Designing a nanobody against an Actinomycetes lipoprotein

The target, a periplasmic or secreted lipoprotein from Actinomycetes, or possibly one domain of it: MSPAVPTGLSGAAVAKALERGGFEYVSTRGSHAKYRSGERTAIVPLHRSLAPGTLRSILRQANWTVDDLQAHLK

The starting nanobody: EVQLVESGGGLVQPGRSLTLSCAASGFTVSDYFMGWYRQAPGKQRELVAAIIDDVKLYADSVKGRFTISRDNAKNSIYLQMNSLRPEDTALYYCAALDPDSDEYQYWGQGTQVTVSS

Modelled complex:
């Protein structure tokens, strides 16, 4: 079973957390924003509410734990 | 009915500033991914700047020079363009994309910005 992730987070909130964690915006395709820190790249759908699977994928791309995400949420 | 009406374009000398405005009706700008796009002749349309919630995004070519903002009371977004360069010359479009559906997008007719000596 996958570890529990926060529910109800928007793509914008996660994008902001990535920025606080040192990721920089690179580009957008549609409503999907690409962020990069060094060699790590994370694609964030800027949806109003992210599905848990989508959030897990973003964290995996960013090489973040749930704790890392929580530390950068406001 | 949804409308996006751009204004503020014009002919300016390099190094000068312009402010573009986009007034929206038929939807609430704070609910959408709102963006400024531009298209120069013979080039593909490119994102210049976007705003959604408290996130602002900028193309590398305009970072530090352009600022996007939103005024919810006027249901409008703006693009402050400073230190304009000839390569900023393009038709500038305001666009609204529903963040939850790639099927719904609205575009204005565009406002021309020409930067020339």
């Amino acid at each position: 079973m996958s570890p529990a992730v926060p529910t109800g987070l928007s793509g914008a909130a996660v994008a902001k957390a990535l920025e606080r964690g040192g990721f920089e915006y690179v580009s957008t395709r549609g409503s999907h924003a690409k962020y990069r820190s060094g060699e790590r790249t994370a694609i964030v759908p800027l949806h109003r509410s992210l599905a848990p699977g989508t959030l897990r994928s973003i964290l995996r791309q960013a090489n973040w734990t749930v704790d890392d995400l929580q530390a950068h949420l406001k | 009915e949804v409308q996006l009406v751009e204004s503020g374009g014009g002919l300016v000398q390099p190094g000068r500033s312009l402010t573009l405005s986009c007034a929206a009706s038929g939807f609430t700008v704070s609910d959408y991914f709102m963006g400024w796009y531009r298209q120069a002749p013979g080039k593909q349309r490119e994102l210049v700047a976007a705003i959604i919630d408290d996130v602002k995004l900028y193309a590398d070519s305009v970072k530090g020079r352009f600022t996007i903002s939103r005024d919810n009371a006027k249901n409008s977004i703006y693009l402050q363009m400073n230190s304009l360069r000839p390569e900023d010359t393009a038709l500038y479009y305001c666009a609204a994309l529903d963040p939850d559906s790639d099927e719904y997008q609205y575009w204005g007719q565009g406002t021309q910005v020409t930067v020339s000596s």

The site spans a target helix carrying A12 and K16, strand residues Y25 and T28, and loops that include G30, L46 and R48. The binder's CDR2 lies along the helix and reaches target Y25, while CDR1 and CDR3 gather around target R48. Numbering is sequential along each chain and follows no antibody scheme.

All structures and binding outcomes here are computed, and none has been checked by experiment. Each round edits the working design, the best binder so far.

1. Q: Is binding predicted to be weaker or stronger with V55->M + P99->F + D100->Q? A: Much weaker. In the working design, V55 rests on target A12, P99 lies against target R48, and D100 holds that arginine by a salt bridge and a hydrogen bond to its backbone. The variant has no reliable placement. Lost charge or added bulk could be responsible, but the edits cannot be separated.

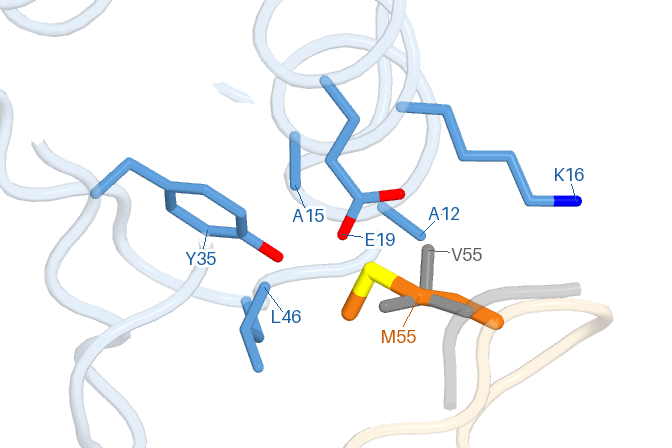
V55->M near target A12, A15 and K16, with the old side chain gray, the new one orange and target residues blue. In every panel, a dashed line is a polar contact in that particular model; the text follows the consensus of the predictions, so the two can differ.

2. Q: How does D98->E affect the predicted thermodynamic favourability of binding? A: It drops sharply. Binder D98 forms a salt bridge with target R48, and with glutamate the complex becomes uncertain. The charge is unchanged, so the extra methylene probably spoils a closely fitted geometry.

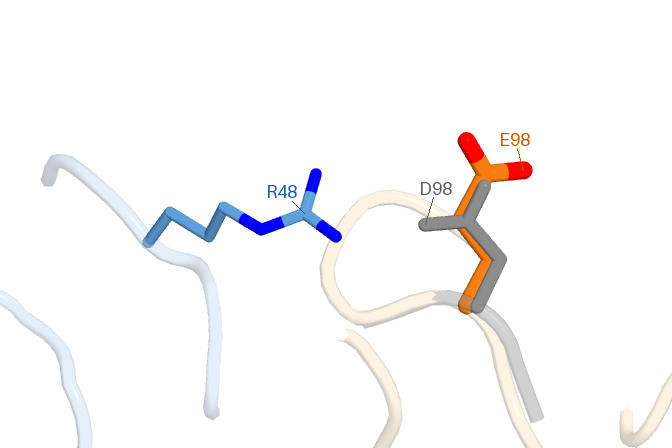
D98->E beside target R48.

3. Q: Is D31->E + L57->D + P99->Q expected to enhance binding? A: No, it should greatly reduce it. Beforehand, the binder's D31 backbone and P99 meet target R48, and L57 leans on target Y25. Afterwards, no convincing arrangement emerges. Putting a charge into a hydrophobic contact is a plausible cost, though it is not tested alone.

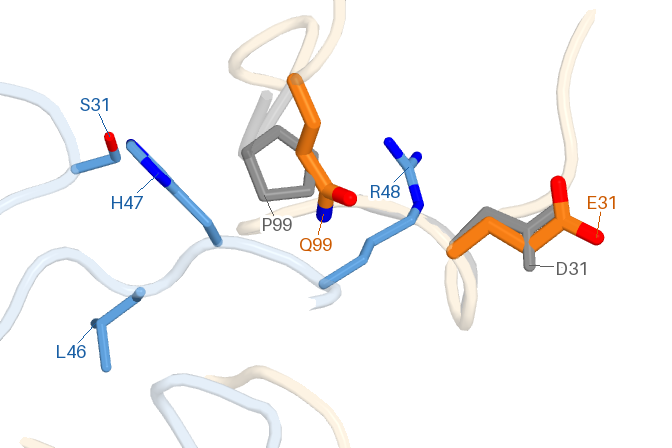
P99->Q and D31->E near target S31, L46, H47 and R48, with the variant laid onto the earlier design's pose.

4. Q: Weaker or stronger: the binder with D53->N? A: Far weaker, by prediction. Binder D53 sits against target A12, whereas the asparagine variant cannot be placed with confidence. The side chains are nearly the same size, which suggests that the negative charge matters.

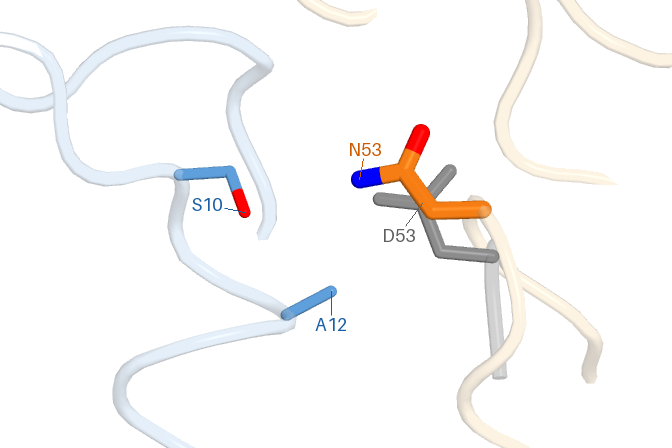
D53->N beside target S10 and A12.

5. Q: What happens to the computed favourability of binding with D53->E? A: It goes up. Binder E53 keeps the contact with target A12 and adds a hydrogen bond to target S10. The longer side chain seems to bring the same acidic group within reach of the serine. E53 joins the working design.

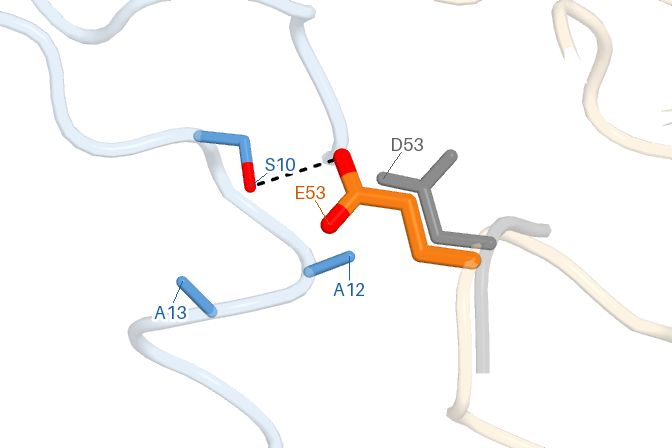
D53->E with target S10, A12 and A13.

6. Q: Does L57->M enhance predicted binding? A: Yes, it does. Leucine touches target Y25, while methionine reaches both Y25 and L46, perhaps because its flexible, unbranched chain fits better between them. The hydrogen bond from the binder's D54 backbone to target K16, seen at the start, also returns. M57 is carried forward.

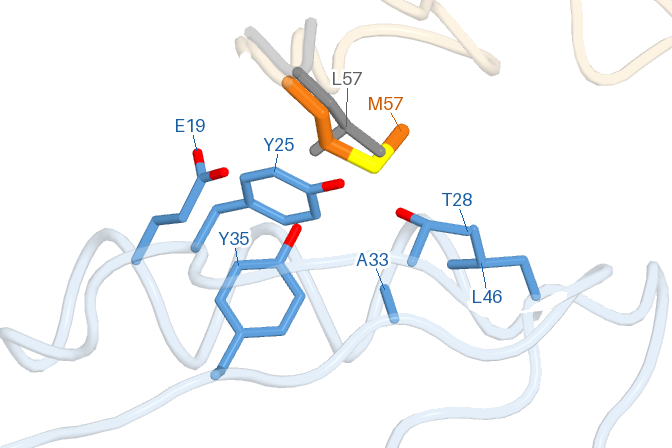
L57->M among target Y25, Y35 and L46.

7. Q: Does Y32->S + E53->S + D54->E make modelled binding weaker or stronger? A: Much weaker. Binder position 53 loses its hydrogen bond to target S10 and only grazes A12. Position 54 nearly lets go of target K16, and position 32 gives up a faint touch on target R48. Binder P99 gains target H47, but D31 loses its bond to target R48. The loosened hold on the helix may explain much of the decline.

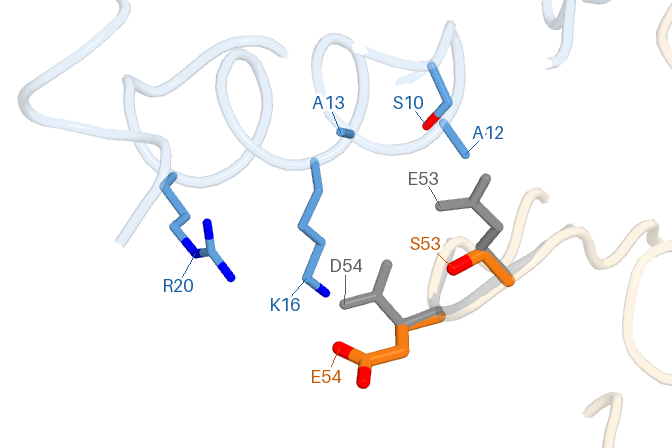
E53->S and D54->E near target S10, A12 and K16.

8. Q: How does the favourability of binding respond to Y32->D + Y58->F + P99->R? A: It is predicted to fall steeply. Binder D32 gains a salt bridge to target R48, and position 58 still just brushes target Y25. Binder R99 hydrogen bonds to the backbone of target L46 and H47, but brings positive charge close to R48. That repulsion, along with the loss of binder D54's bond to target K16, may outweigh the gains.

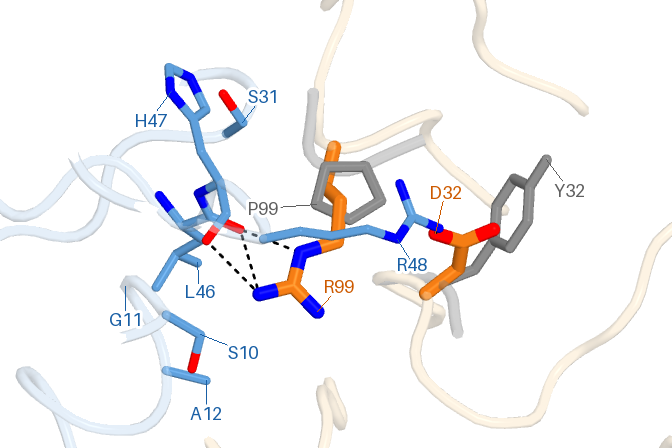
P99->R and Y32->D near target L46, H47 and R48.

9. Q: Does I52->L + E53->T + D54->R enhance binding? A: No, predicted binding is greatly reduced. In the working design, I52 contacts target A12 and L46, E53 bonds to target S10, and D54 meets target K16. The variant settles into no dependable pose. Arginine beside a lysine could be unfavourable, but any of the edits may contribute.

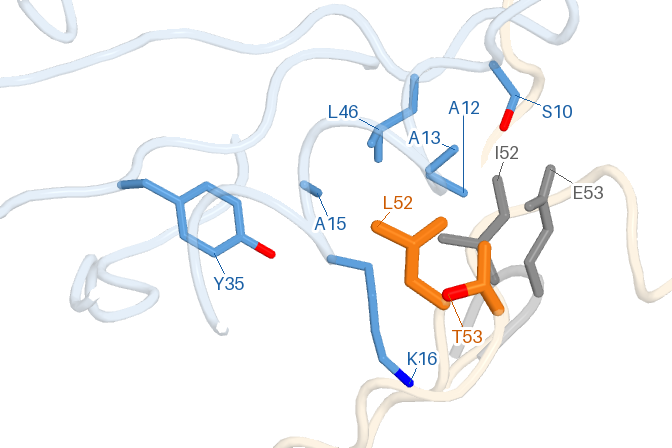
I52->L and E53->T with target S10, A12 and L46.

10. Q: Weaker or stronger with F33->T? A: Weaker in the prediction. The binder's F33 ring covers target T28 and L46, while threonine hardly reaches L46. CDR3 picks up contacts with target H47 and R48, but binder D31, D54 and D100 lose hydrogen bonds. The large ring appears to help seat the whole interface.

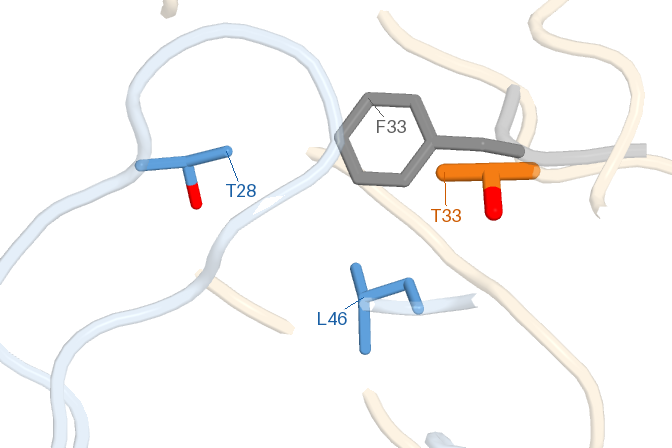
F33->T facing target T28 and L46.

11. Q: How is the computed favourability of binding affected by M57->A? A: It goes down a long way. Binder M57 spans target Y25 and L46, and with alanine there is no trustworthy complex. A methyl group is presumably too short to fill this hydrophobic space.

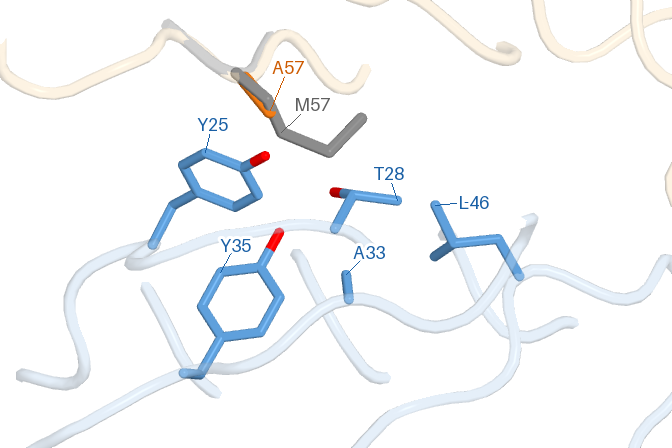
M57->A near target Y25, Y35 and L46.

12. Q: Is I52->P predicted to enhance binding? A: No, it reduces it severely. Proline keeps isoleucine's contact with target A12 but misses L46. Binder M57 and L97 find new packing, while F33 leaves target T28 and D54 leaves target K16. Proline's shorter reach and constrained backbone may shift how CDR2 sits.

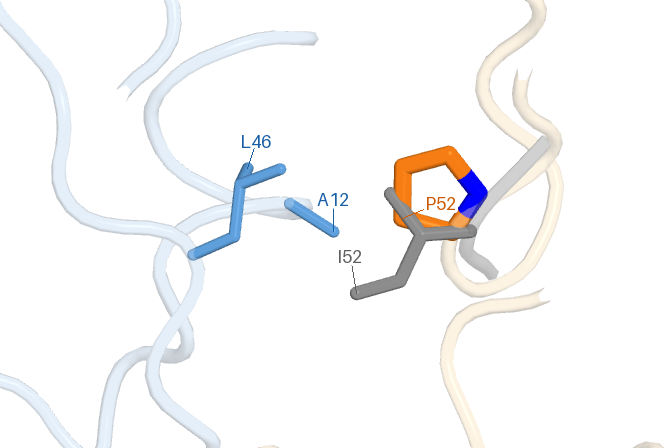
I52->P with target A12 and L46.

13. Q: Should the binder with D98->Y be weaker or stronger? A: It is modelled as far weaker. Tyrosine lies against target R48 and hydrogen bonds to it, but the salt bridge is gone. Binder D31 also loses its bond to that arginine, and D100 its packing. Together with round 2, this suggests that position 98 needs both negative charge and a short side chain.

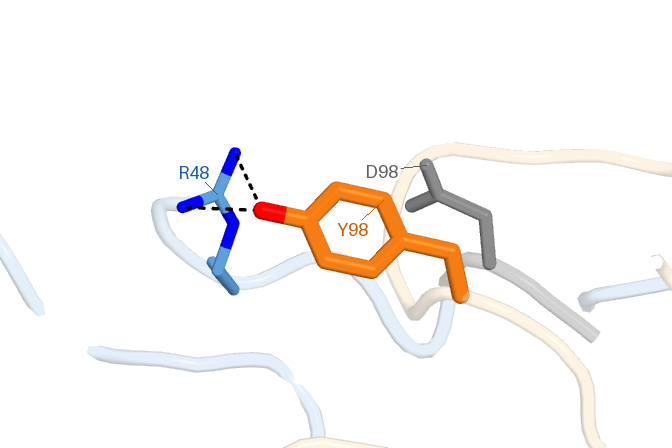
D98->Y beside target R48.

14. Q: What does D31->E + V55->L + P99->V do to the predicted favourability of binding? A: It raises it. Binder L55 adds target A15 to the A12 and K16 that valine already touches. Binder V99 extends beyond target R48 to S31, L46 and H47, and its backbone hydrogen bonds to S31, possibly using the NH that proline lacks. Binder E31 keeps the backbone bond to target R48, while D54 releases target K16. Broader packing probably helps, though no single edit can take the credit. All three enter the working design.

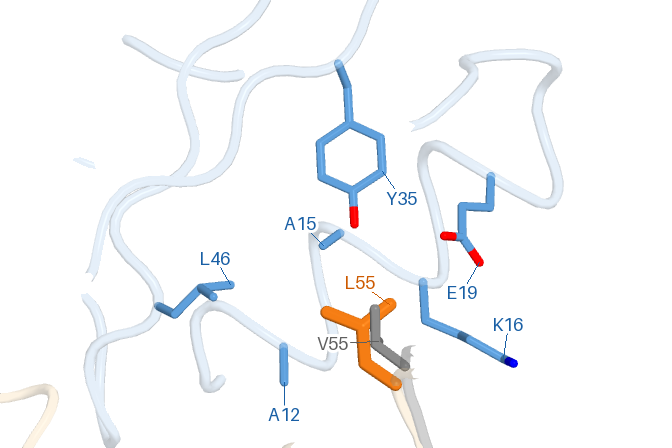
V55->L near target A12, A15 and K16.

15. Q: Does L55->Q + M57->Y + D102->Q enhance modelled binding? A: No, it reduces it greatly. The edits replace the binder's hydrophobic contacts with the target's helix, Y25 and L46, along with the aspartate that hydrogen bonds to the side chain and backbone of target S31. The resulting pose is too uncertain to show which change matters most.

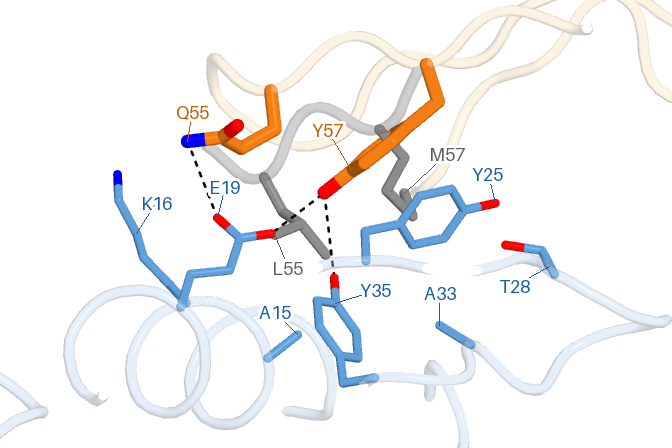
M57->Y and L55->Q among target A15, K16, Y25 and Y35.

16. Q: Weaker or stronger: the binder with D100->G? A: Weaker, as computed. Aspartate offers target R48 a salt bridge, packing and a hydrogen bond, whereas glycine makes no lasting contact. Binder D98 loses its own salt bridge too, and V99 slips off target L46 and R48, so D100 seems to steady its neighbours.

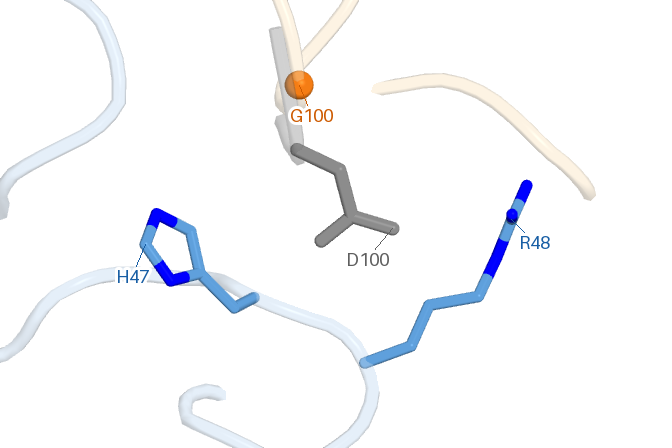
D100->G beside target H47 and R48.

17. Q: How does E53->R affect the expected favourability of binding? A: It falls sharply. Glutamate bonds to target S10 and rests on A12, while arginine merely skims target S10 and R48. A long, positive side chain near the target's arginine is probably a poor match, consistent with the preference for an acid in rounds 4 and 5.

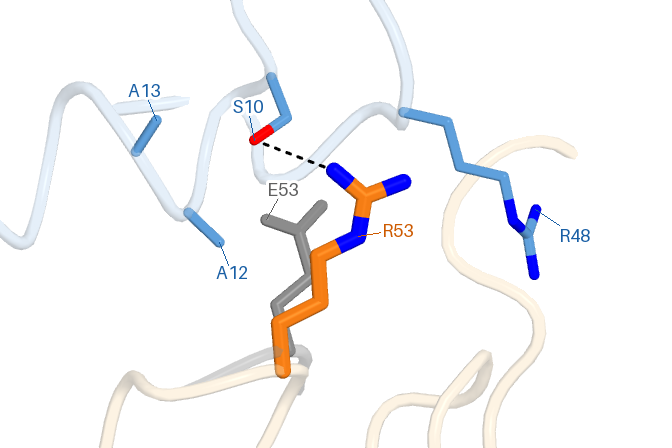
E53->R near target S10, A12 and R48.

The best design is the one from round 14, carrying D31->E + D53->E + V55->L + L57->M + P99->V. It is predicted to bind far better than the start, with a confidently modelled interface.

Its sequence: EVQLVESGGGLVQPGRSLTLSCAASGFTVSEYFMGWYRQAPGKQRELVAAIIEDLKMYADSVKGRFTISRDNAKNSIYLQMNSLRPEDTALYYCAALDVDSDEYQYWGQGTQVTVSS

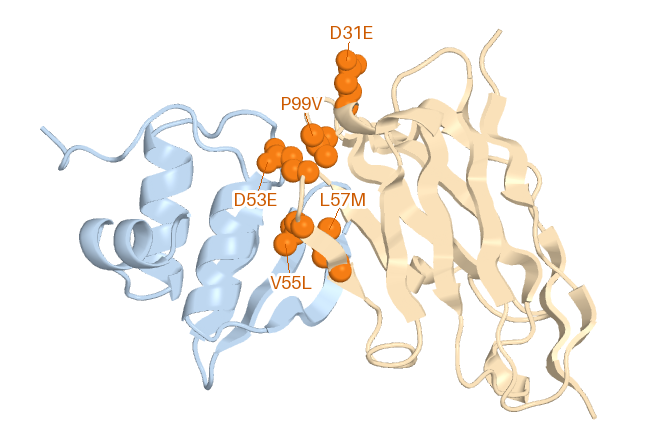
The final complex, with the target pale blue, the binder pale orange and the side chains that differ from the start as orange spheres.

So what does this target want? The predictions favour acids around target R48, with aspartate at binder positions 98 and 100, and a glutamate at binder position 53 that can reach target S10. They also favour hydrophobic cover around target L46, supplied by the binder's aromatic F33, branched I52 and flexible M57. Binder L55 on the helix and V99 against the target loops fit this picture, although their benefit appears only jointly with E31. Binder D102 adds hydrogen bonds to target S31 but is never tested alone.

The predictions argue against shrinking binder positions 33 and 57, putting proline at 52, or removing the acids at 53, 98 and 100. Positive charge near target R48 also looks best avoided. Even a conservative edit depends on where it sits: aspartate to glutamate improves predicted binding at binder position 53 and sharply weakens it at 98.